Shaping a nanobody against a mite ACB domain

The target is an ACB (acyl-CoA-binding) domain-containing protein from Oppiidae, a family of mites, and the sequence used may be just one domain of it.

Target sequence: MTTSAEQRFEAAVRVIRALPKSGHYKPTDELRLQFYAYYKQATDGPNTTKKPAFYDLVGKYKWEAWSRLGDTSREEAMEGYVRVFVESLKNMMVAEEDRDVFEPLAPFKEYLPDQSQQEV

Starting nanobody: EVQLQASGGGLVQAGGSLRLSCAASRSIADIPVVGWYRQAPGKQRELVASISIDRITAYPDSVKGRFAISRDNAENTVYLQMNSLKPEDTAVYYCNTQRVDEPPFWGQGTQVTVSS

Co-folded model of the target and the binder:
Amino acid sequence: MTTSAEQRFEAAVRVIRALPKSGHYKPTDELRLQFYAYYKQATDGPNTTKKPAFYDLVGKYKWEAWSRLGDTSREEAMEGYVRVFVESLKNMMVAEEDRDVFEPLAPFKEYLPDQSQQEV
Amino acid sequence: EVQLQASGGGLVQAGGSLRLSCAASRSIADIPVVGWYRQAPGKQRELVASISIDRITAYPDSVKGRFAISRDNAENTVYLQMNSLKPEDTAVYYCNTQRVDEPPFWGQGTQVTVSS
């Protein structure tokens, strides 16, 4: 196996962080919560932190999303992150000016949006 | 990016009421949290009220029971009903939107002045 869940996870994270700058990909807040929760589970493990302050309602949503993952393993969380990311791209149209944002995924062509894929 | 326009401020006597409005340039139906903040001269900006997409609200003790936040997703507007106003409520009031993993987006403020 030339690729690992960790390598795919890291590539997906890099693309996610770059996409908002292009303005063409706008994930819902529900998707952003899933990305956050899987990322935290993959990097920090199960949530053992205290609930956020009462006034931090977005923080409460993030805290709850992470907590719902329970004992999901590190590798399962990495795979979940990638799965949610790939699914979020299924209907995305890739403009020419955004093609460079997907460079981190070049080694993993199966993740690229259909319009941006070179022939498989 | 959303634009937010706060309005409804003005001069009011202590004990009076005002309703602030925050009109958004785009739909707010999917925004997880919208809030009202205020800043008096020489003080730091502080939370006054926030409301989630699930209509869960949060208020500091200084305004709890006197202020009520609501959101009207059909009108793309968030309201702050302020009752039993006190001189210490005098401030510039700002609204914001908060999304997951983005900086808050702030509107321009509206002045509220409460005379004794």

The site is largely helical. The target offers a charged stretch at Asp29, Glu30 and Arg32, greasy side chains at Leu33, Leu57 and Val58, and Tyr61 beside Lys62, with Phe54 and Tyr55 in a loop.

Every structure and outcome here is computed, not measured. Residues are numbered sequentially along each chain, not by an antibody scheme. Replacements are always in the nanobody, and each mutant is compared with the parent sequence, the best design so far.

1. Do tyrosine in place of Arg26, lysine in place of Ile51 and histidine in place of Val100 damage predicted binding? They do, badly, and no reliable pose emerges. In the parent, Val100 in CDR3 nestles among target Asp29, Arg32, Leu33 and Lys62. A larger, polar ring may fit poorly there, though the other replacements could share the blame.

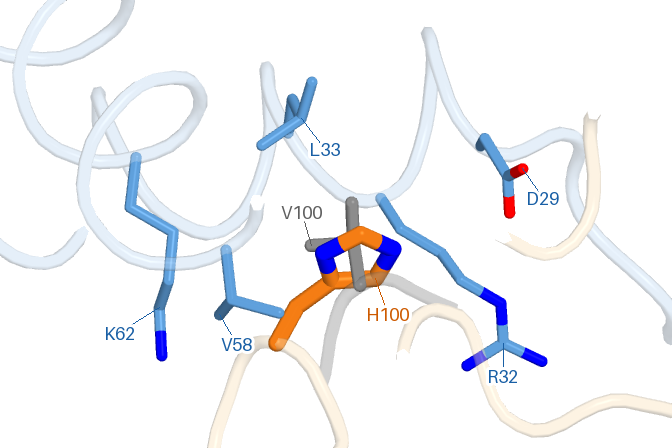
Histidine in place of Val100 near target Asp29, Arg32, Leu33 and Lys62, with the old side chain gray, the new one orange and the target blue. In every panel, a dashed line is a polar contact in that particular model; the text counts only contacts that most of the models share.

2. Are proline in place of Ile53, proline in place of Ala58 and alanine in place of Glu102 positive, negative or null for predicted affinity? Strongly negative, most likely, and the docking is uncertain. Ala58 had rested on target Phe54, and Glu102 had formed a salt bridge with target Arg32. The prolines may also distort CDR2.

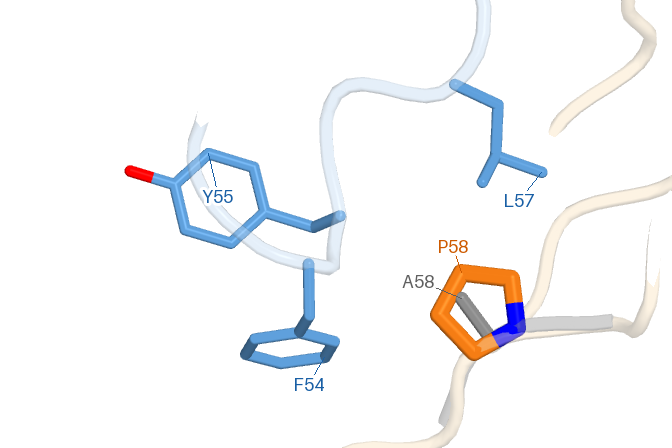
Proline in place of Ala58, overlaid on the parent's pose, near target Phe54, Tyr55 and Leu57.

3. True or false: tryptophan in place of Arg26, with alanine in place of Pro32, would boost predicted affinity? False; it goes down, and the model cannot settle on a pose. Removing Arg26's positive charge near target Lys26 looks sensible, but alanine offers less surface where Pro32 met target Asp29 and Tyr61.

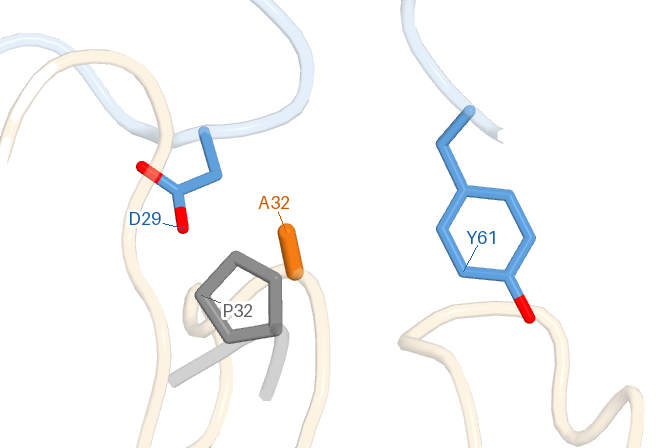
Alanine in place of Pro32, near target Asp29 and Tyr61.

4. Does phenylalanine in place of Ser52 harm modelled binding? It does, severely, leaving no trustworthy pose. This CDR2 serine sits against target Tyr61 and hydrogen-bonds to it. Phenylalanine lacks the hydroxyl and is probably too bulky.

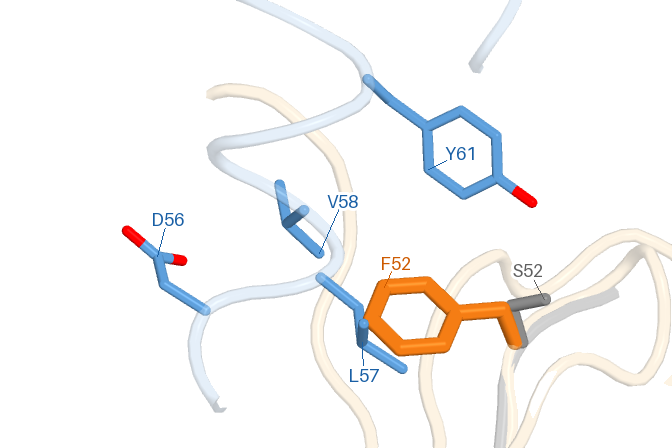
Phenylalanine in place of Ser52, overlaid on the parent's pose, near target Leu57, Val58 and Tyr61.

5. How does leucine in place of Pro32 rate for predicted affinity? Positive, most likely. This CDR1 position still touches target Asp29 and Tyr61, but now reaches target Val58 and makes a backbone hydrogen bond to Asp29. Leucine brings a longer greasy side chain and the backbone NH that proline lacks, and both plausibly help. This mutant becomes the parent.

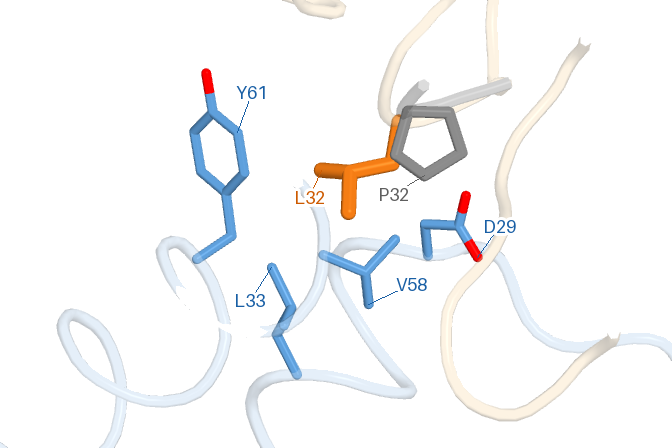
Leucine in place of Pro32, among target Asp29, Leu33, Val58 and Tyr61.

6. Is it true that asparagine in place of Tyr59 would raise computed affinity? No; it stays level. Tyr59 only grazes target Phe54 and asparagine makes no lasting contact, so little seems at stake. The parent is kept.

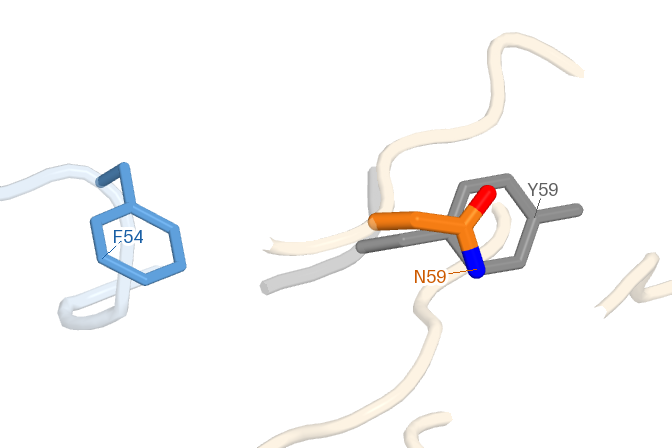
Asparagine in place of Tyr59, near target Phe54.

7. Do arginine in place of Ile31 and isoleucine in place of Ser52 weaken predicted binding? They do, greatly. Position 31 merely brushes target Asp29 either way. Ile52 still lies against target Tyr61 but cannot keep the hydrogen bond, and the nanobody's Leu32 slips off target Val58. Given the phenylalanine result, losing the serine is the likelier cause.

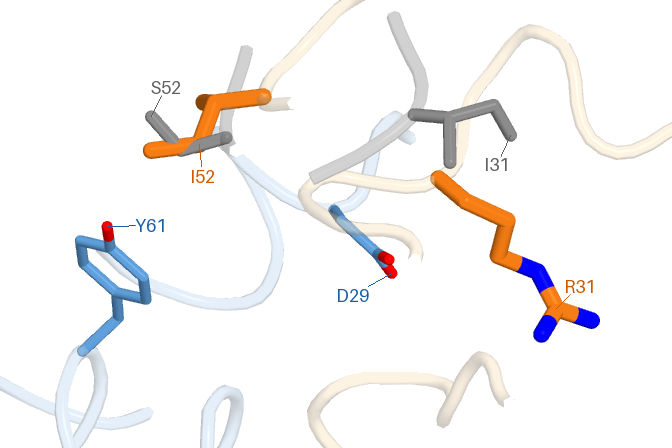
Isoleucine in place of Ser52 and arginine in place of Ile31, with target Asp29 and Tyr61.

8. What is the expected effect of histidine in place of Asp30, isoleucine in place of Ser52 and aspartate in place of Gln98? Very negative, with no dependable pose. The serine is missing again, and aspartate puts a charge where Gln98 leaned on greasy target Leu57. Their shares cannot be separated.

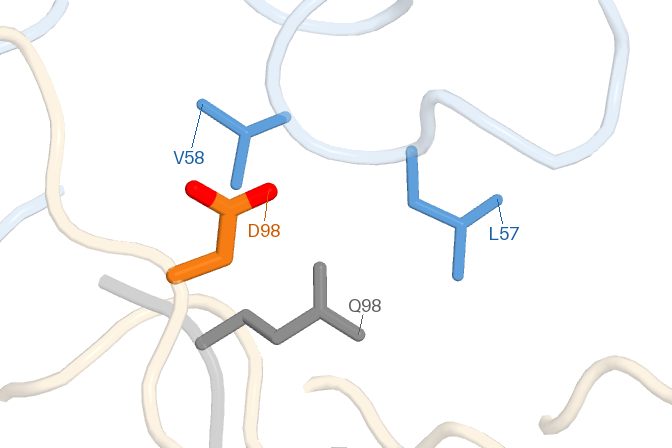
Aspartate in place of Gln98, near target Leu57 and Val58.

9. True or false: isoleucine in place of Val100 would lift modelled affinity? False; it falls. Isoleucine keeps the backbone hydrogen bonds to target Asp29 and Arg32 and touches the same neighbours, so the contacts do not explain the loss. Perhaps even one extra carbon crowds this spot.

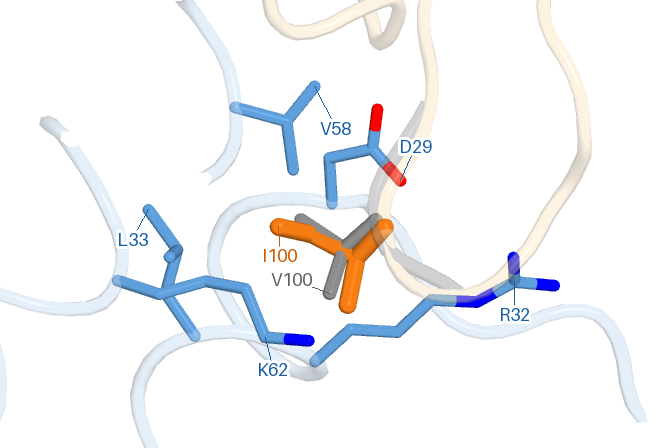
Isoleucine in place of Val100, among target Asp29, Arg32, Leu33 and Lys62.

10. Do glycine in place of Leu32 and arginine in place of Gln98 hurt predicted binding? They do; it suffers heavily, and the nanobody's placement is unresolved. Glycine strips away the side chain that covered target Val58 and Tyr61, while arginine brings charge toward target Leu57. Either could be responsible.

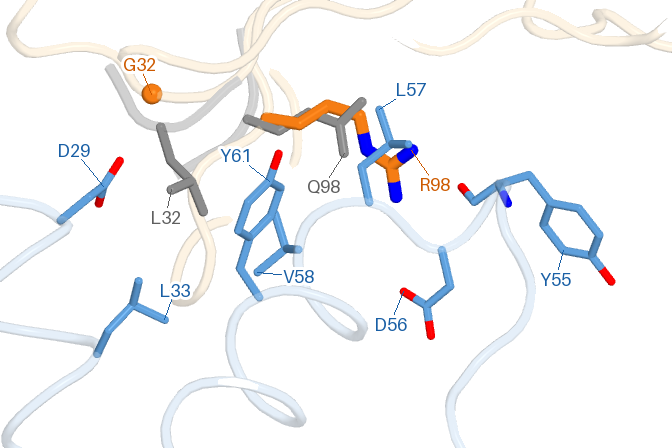
Glycine in place of Leu32 and arginine in place of Gln98, overlaid on the parent's pose, near target Asp29, Leu57, Val58 and Tyr61.

11. Are glycine in place of Asp30 and leucine in place of Glu102 positive, negative or null for computed affinity? Positive, most likely. Asp30 hardly touched target Thr28 and Asp29, whereas Gly30 forms a backbone-to-backbone hydrogen bond with the latter, perhaps helped by shedding a like charge. Leu102 trades the salt bridge with target Arg32 for packing against it. The nanobody's Leu32 also gains target Leu33, although framework Leu47 loses its contacts. Neither replacement is tested alone, and both pass into the new parent.

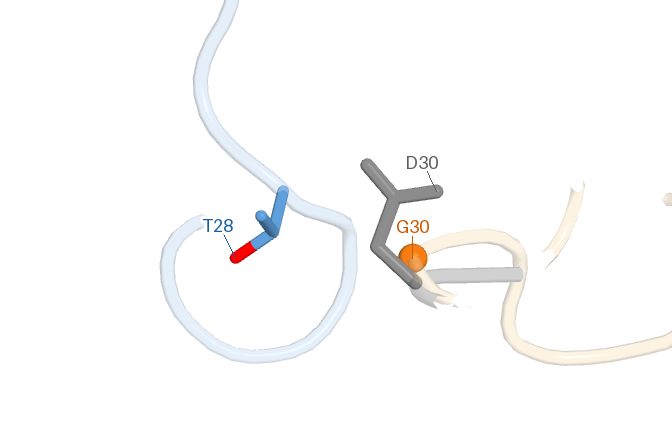
Glycine in place of Asp30, near target Thr28.

12. Would tyrosine in place of Asp54 boost predicted affinity? No; it holds steady. Asp54 hydrogen-bonds to target Tyr61, while tyrosine bonds to target Glu30 and lies against both. The exchange appears even, and the parent stays.

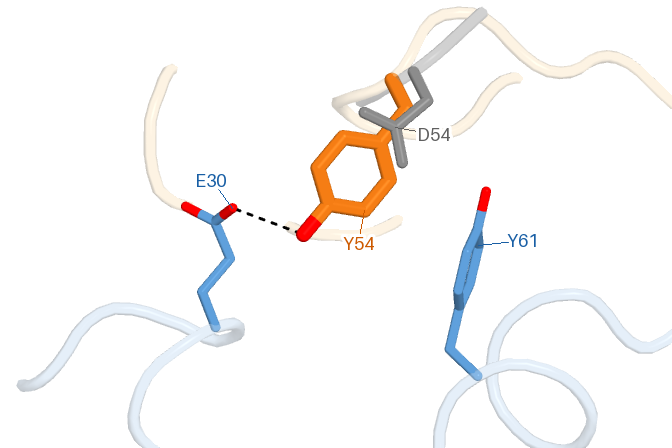
Tyrosine in place of Asp54, with target Glu30 and Tyr61.

13. Do asparagine in place of Ile31, arginine in place of Leu32 and lysine in place of Arg99 damage modelled binding? They do, sharply, and no convincing complex forms. Leu32 had covered target Leu33, Val58 and Tyr61, probably a poor home for a charge. Lysine might also reproduce Arg99's salt bridge with target Asp29 imperfectly.

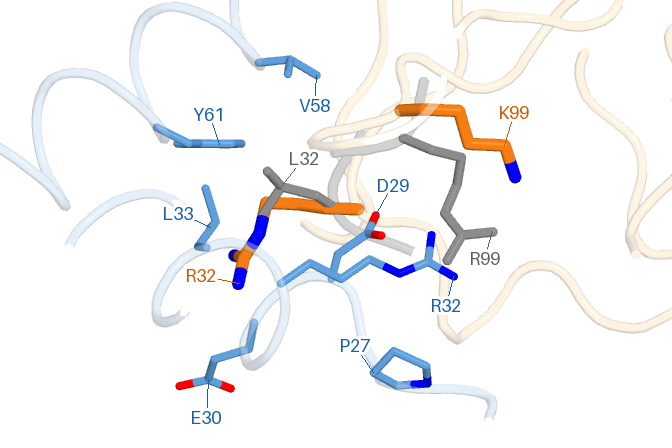
Arginine in place of Leu32 and lysine in place of Arg99, near target Asp29, Arg32, Leu33, Val58 and Tyr61.

14. How do asparagine in place of Gly30, glutamate in place of Asp54 and glutamate in place of Leu102 rate for predicted affinity? Negative, most likely. The salt bridge with target Arg32 returns, but Asn30 loses the backbone bond to target Asp29, and neither Glu54 nor Ser52 keeps a hydrogen bond to target Tyr61. The restored charge pair apparently cannot compensate.

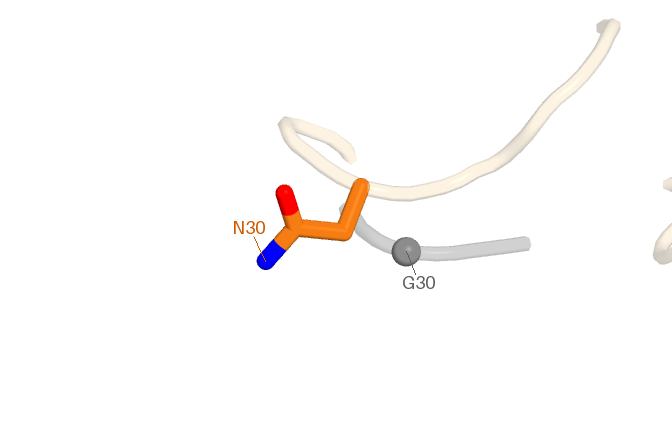
Asparagine in place of Gly30, with no target residue close enough to show.

15. True or false: asparagine in place of Ser50, leucine in place of Ile53 and tyrosine in place of Asp54 would raise predicted affinity? True; it goes up. Ser50 only skimmed target Tyr55 and Leu57, but the longer Asn50 hydrogen-bonds to the backbone of the first and packs against the second. Leu53 touches target Glu30 as isoleucine did, and Tyr54 again bonds to it. The nanobody's Leu47 and Ala58 also settle onto target Tyr55 and Phe54, respectively. Since Tyr54 alone was neutral, Asn50 is a plausible but unproven source of the gain. All three carry forward.

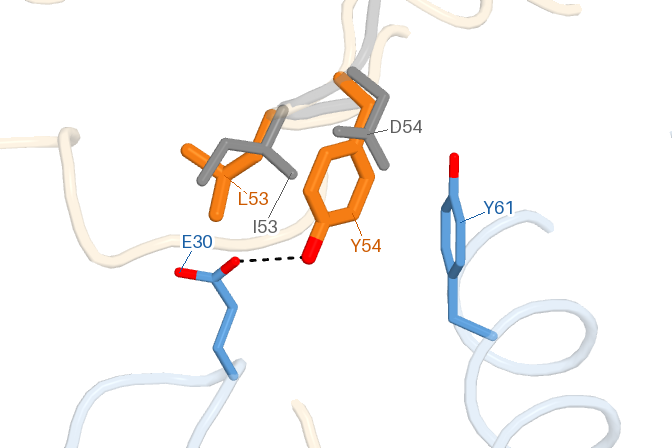
Tyrosine in place of Asp54 and leucine in place of Ile53, with target Glu30 and Tyr61.

16. Do alanine in place of Gly30, tryptophan in place of Tyr54 and threonine in place of Leu102 impair computed binding? They do. Ala30 keeps the backbone bond to target Asp29 and adds contact with target Thr28. Trp54 preserves the packing but loses the hydrogen bond to target Glu30, and Thr102 swaps packing on target Arg32 for a hydrogen bond. Either of those last changes might explain the drop.

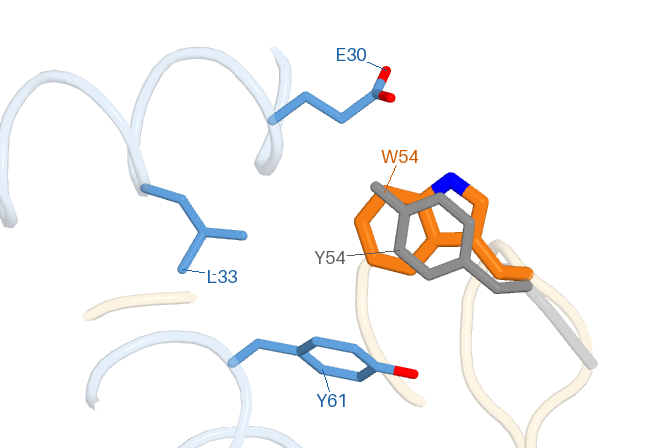
Tryptophan in place of Tyr54, near target Glu30, Leu33 and Tyr61.

17. Are lysine in place of Ala29, methionine in place of Val34 and glycine in place of Arg55 positive, negative or null for expected affinity? Null, most likely. None of these positions holds a stable contact with the target before or after, and the parent stands.

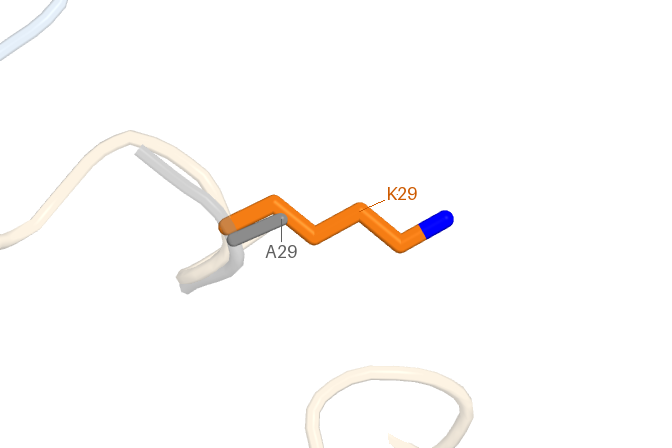
Lysine in place of Ala29, with no target residue within drawing range.

18. Would isoleucine in place of Val33 boost modelled affinity? No; it goes down. Isoleucine keeps valine's contacts with target Leu57 and Val58 and adds target Tyr61, but the nanobody's Leu47 and Ala58 lose their hold on the target's Phe54–Tyr55 loop. The extra bulk may lever that edge away.

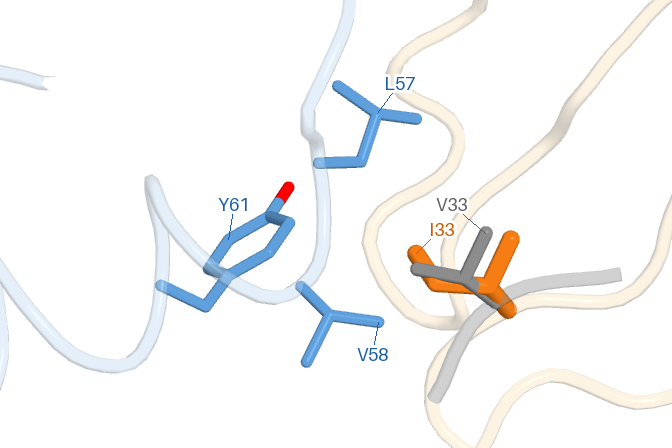
Isoleucine in place of Val33, against target Leu57, Val58 and Tyr61.

19. Do glycine in place of Arg55 and lysine in place of Pro104 damage predicted binding? They don't; it is stable. Neither position engages the target consistently in either form, and the parent is retained.

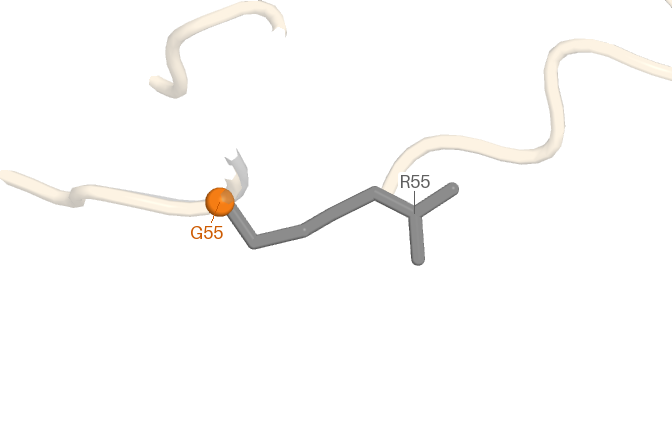
Glycine in place of Arg55, with no target residue near enough to draw.

The best design is mutant 15, carrying Gly30, Leu32, Asn50, Leu53, Tyr54 and Leu102. It is predicted to bind far better than the starting nanobody, with a confidently modelled interface.

Final nanobody: EVQLQASGGGLVQAGGSLRLSCAASRSIAGILVVGWYRQAPGKQRELVANISLYRITAYPDSVKGRFAISRDNAENTVYLQMNSLKPEDTAVYYCNTQRVDLPPFWGQGTQVTVSS

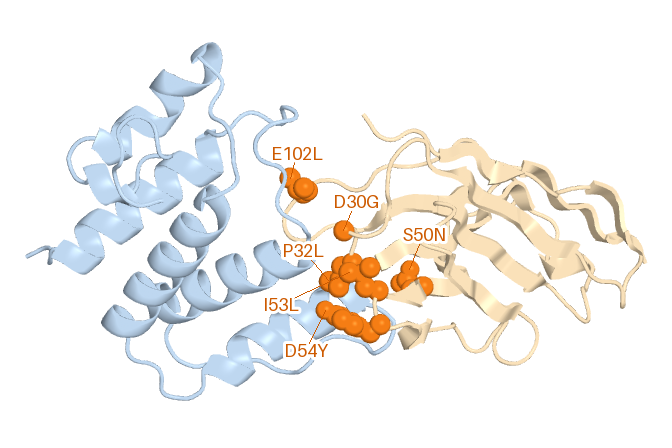
The final complex, with the target pale blue, the nanobody pale orange and side chains that differ from the start as orange spheres.

So what does this target want? The predictions favor a greasy core sized to fit: leucine at nanobody position 32 against target Leu33, Val58 and Tyr61, valine at 33 against target Leu57 and Val58, and valine at 100 beside target Arg32, Leu33 and Lys62. Around it they favor hydrogen bonds, with a small serine at 52 for target Tyr61 and, on evidence from combined replacements, a small residue such as glycine at 30 for the backbone of target Asp29 and asparagine at 50 for that of target Tyr55.

Position 54 accepts aspartate or tyrosine, each with a hydrogen-bond partner. Leucine at 102 can stand in for a salt bridge with target Arg32, while Arg99 and Asp101 keep theirs with target Asp29 and Lys62. The predictions argue against enlarging either valine or putting a bulky hydrophobe at 52 and, less directly, against shrinking position 32, placing charge at 32 or 98, or adding prolines to CDR2.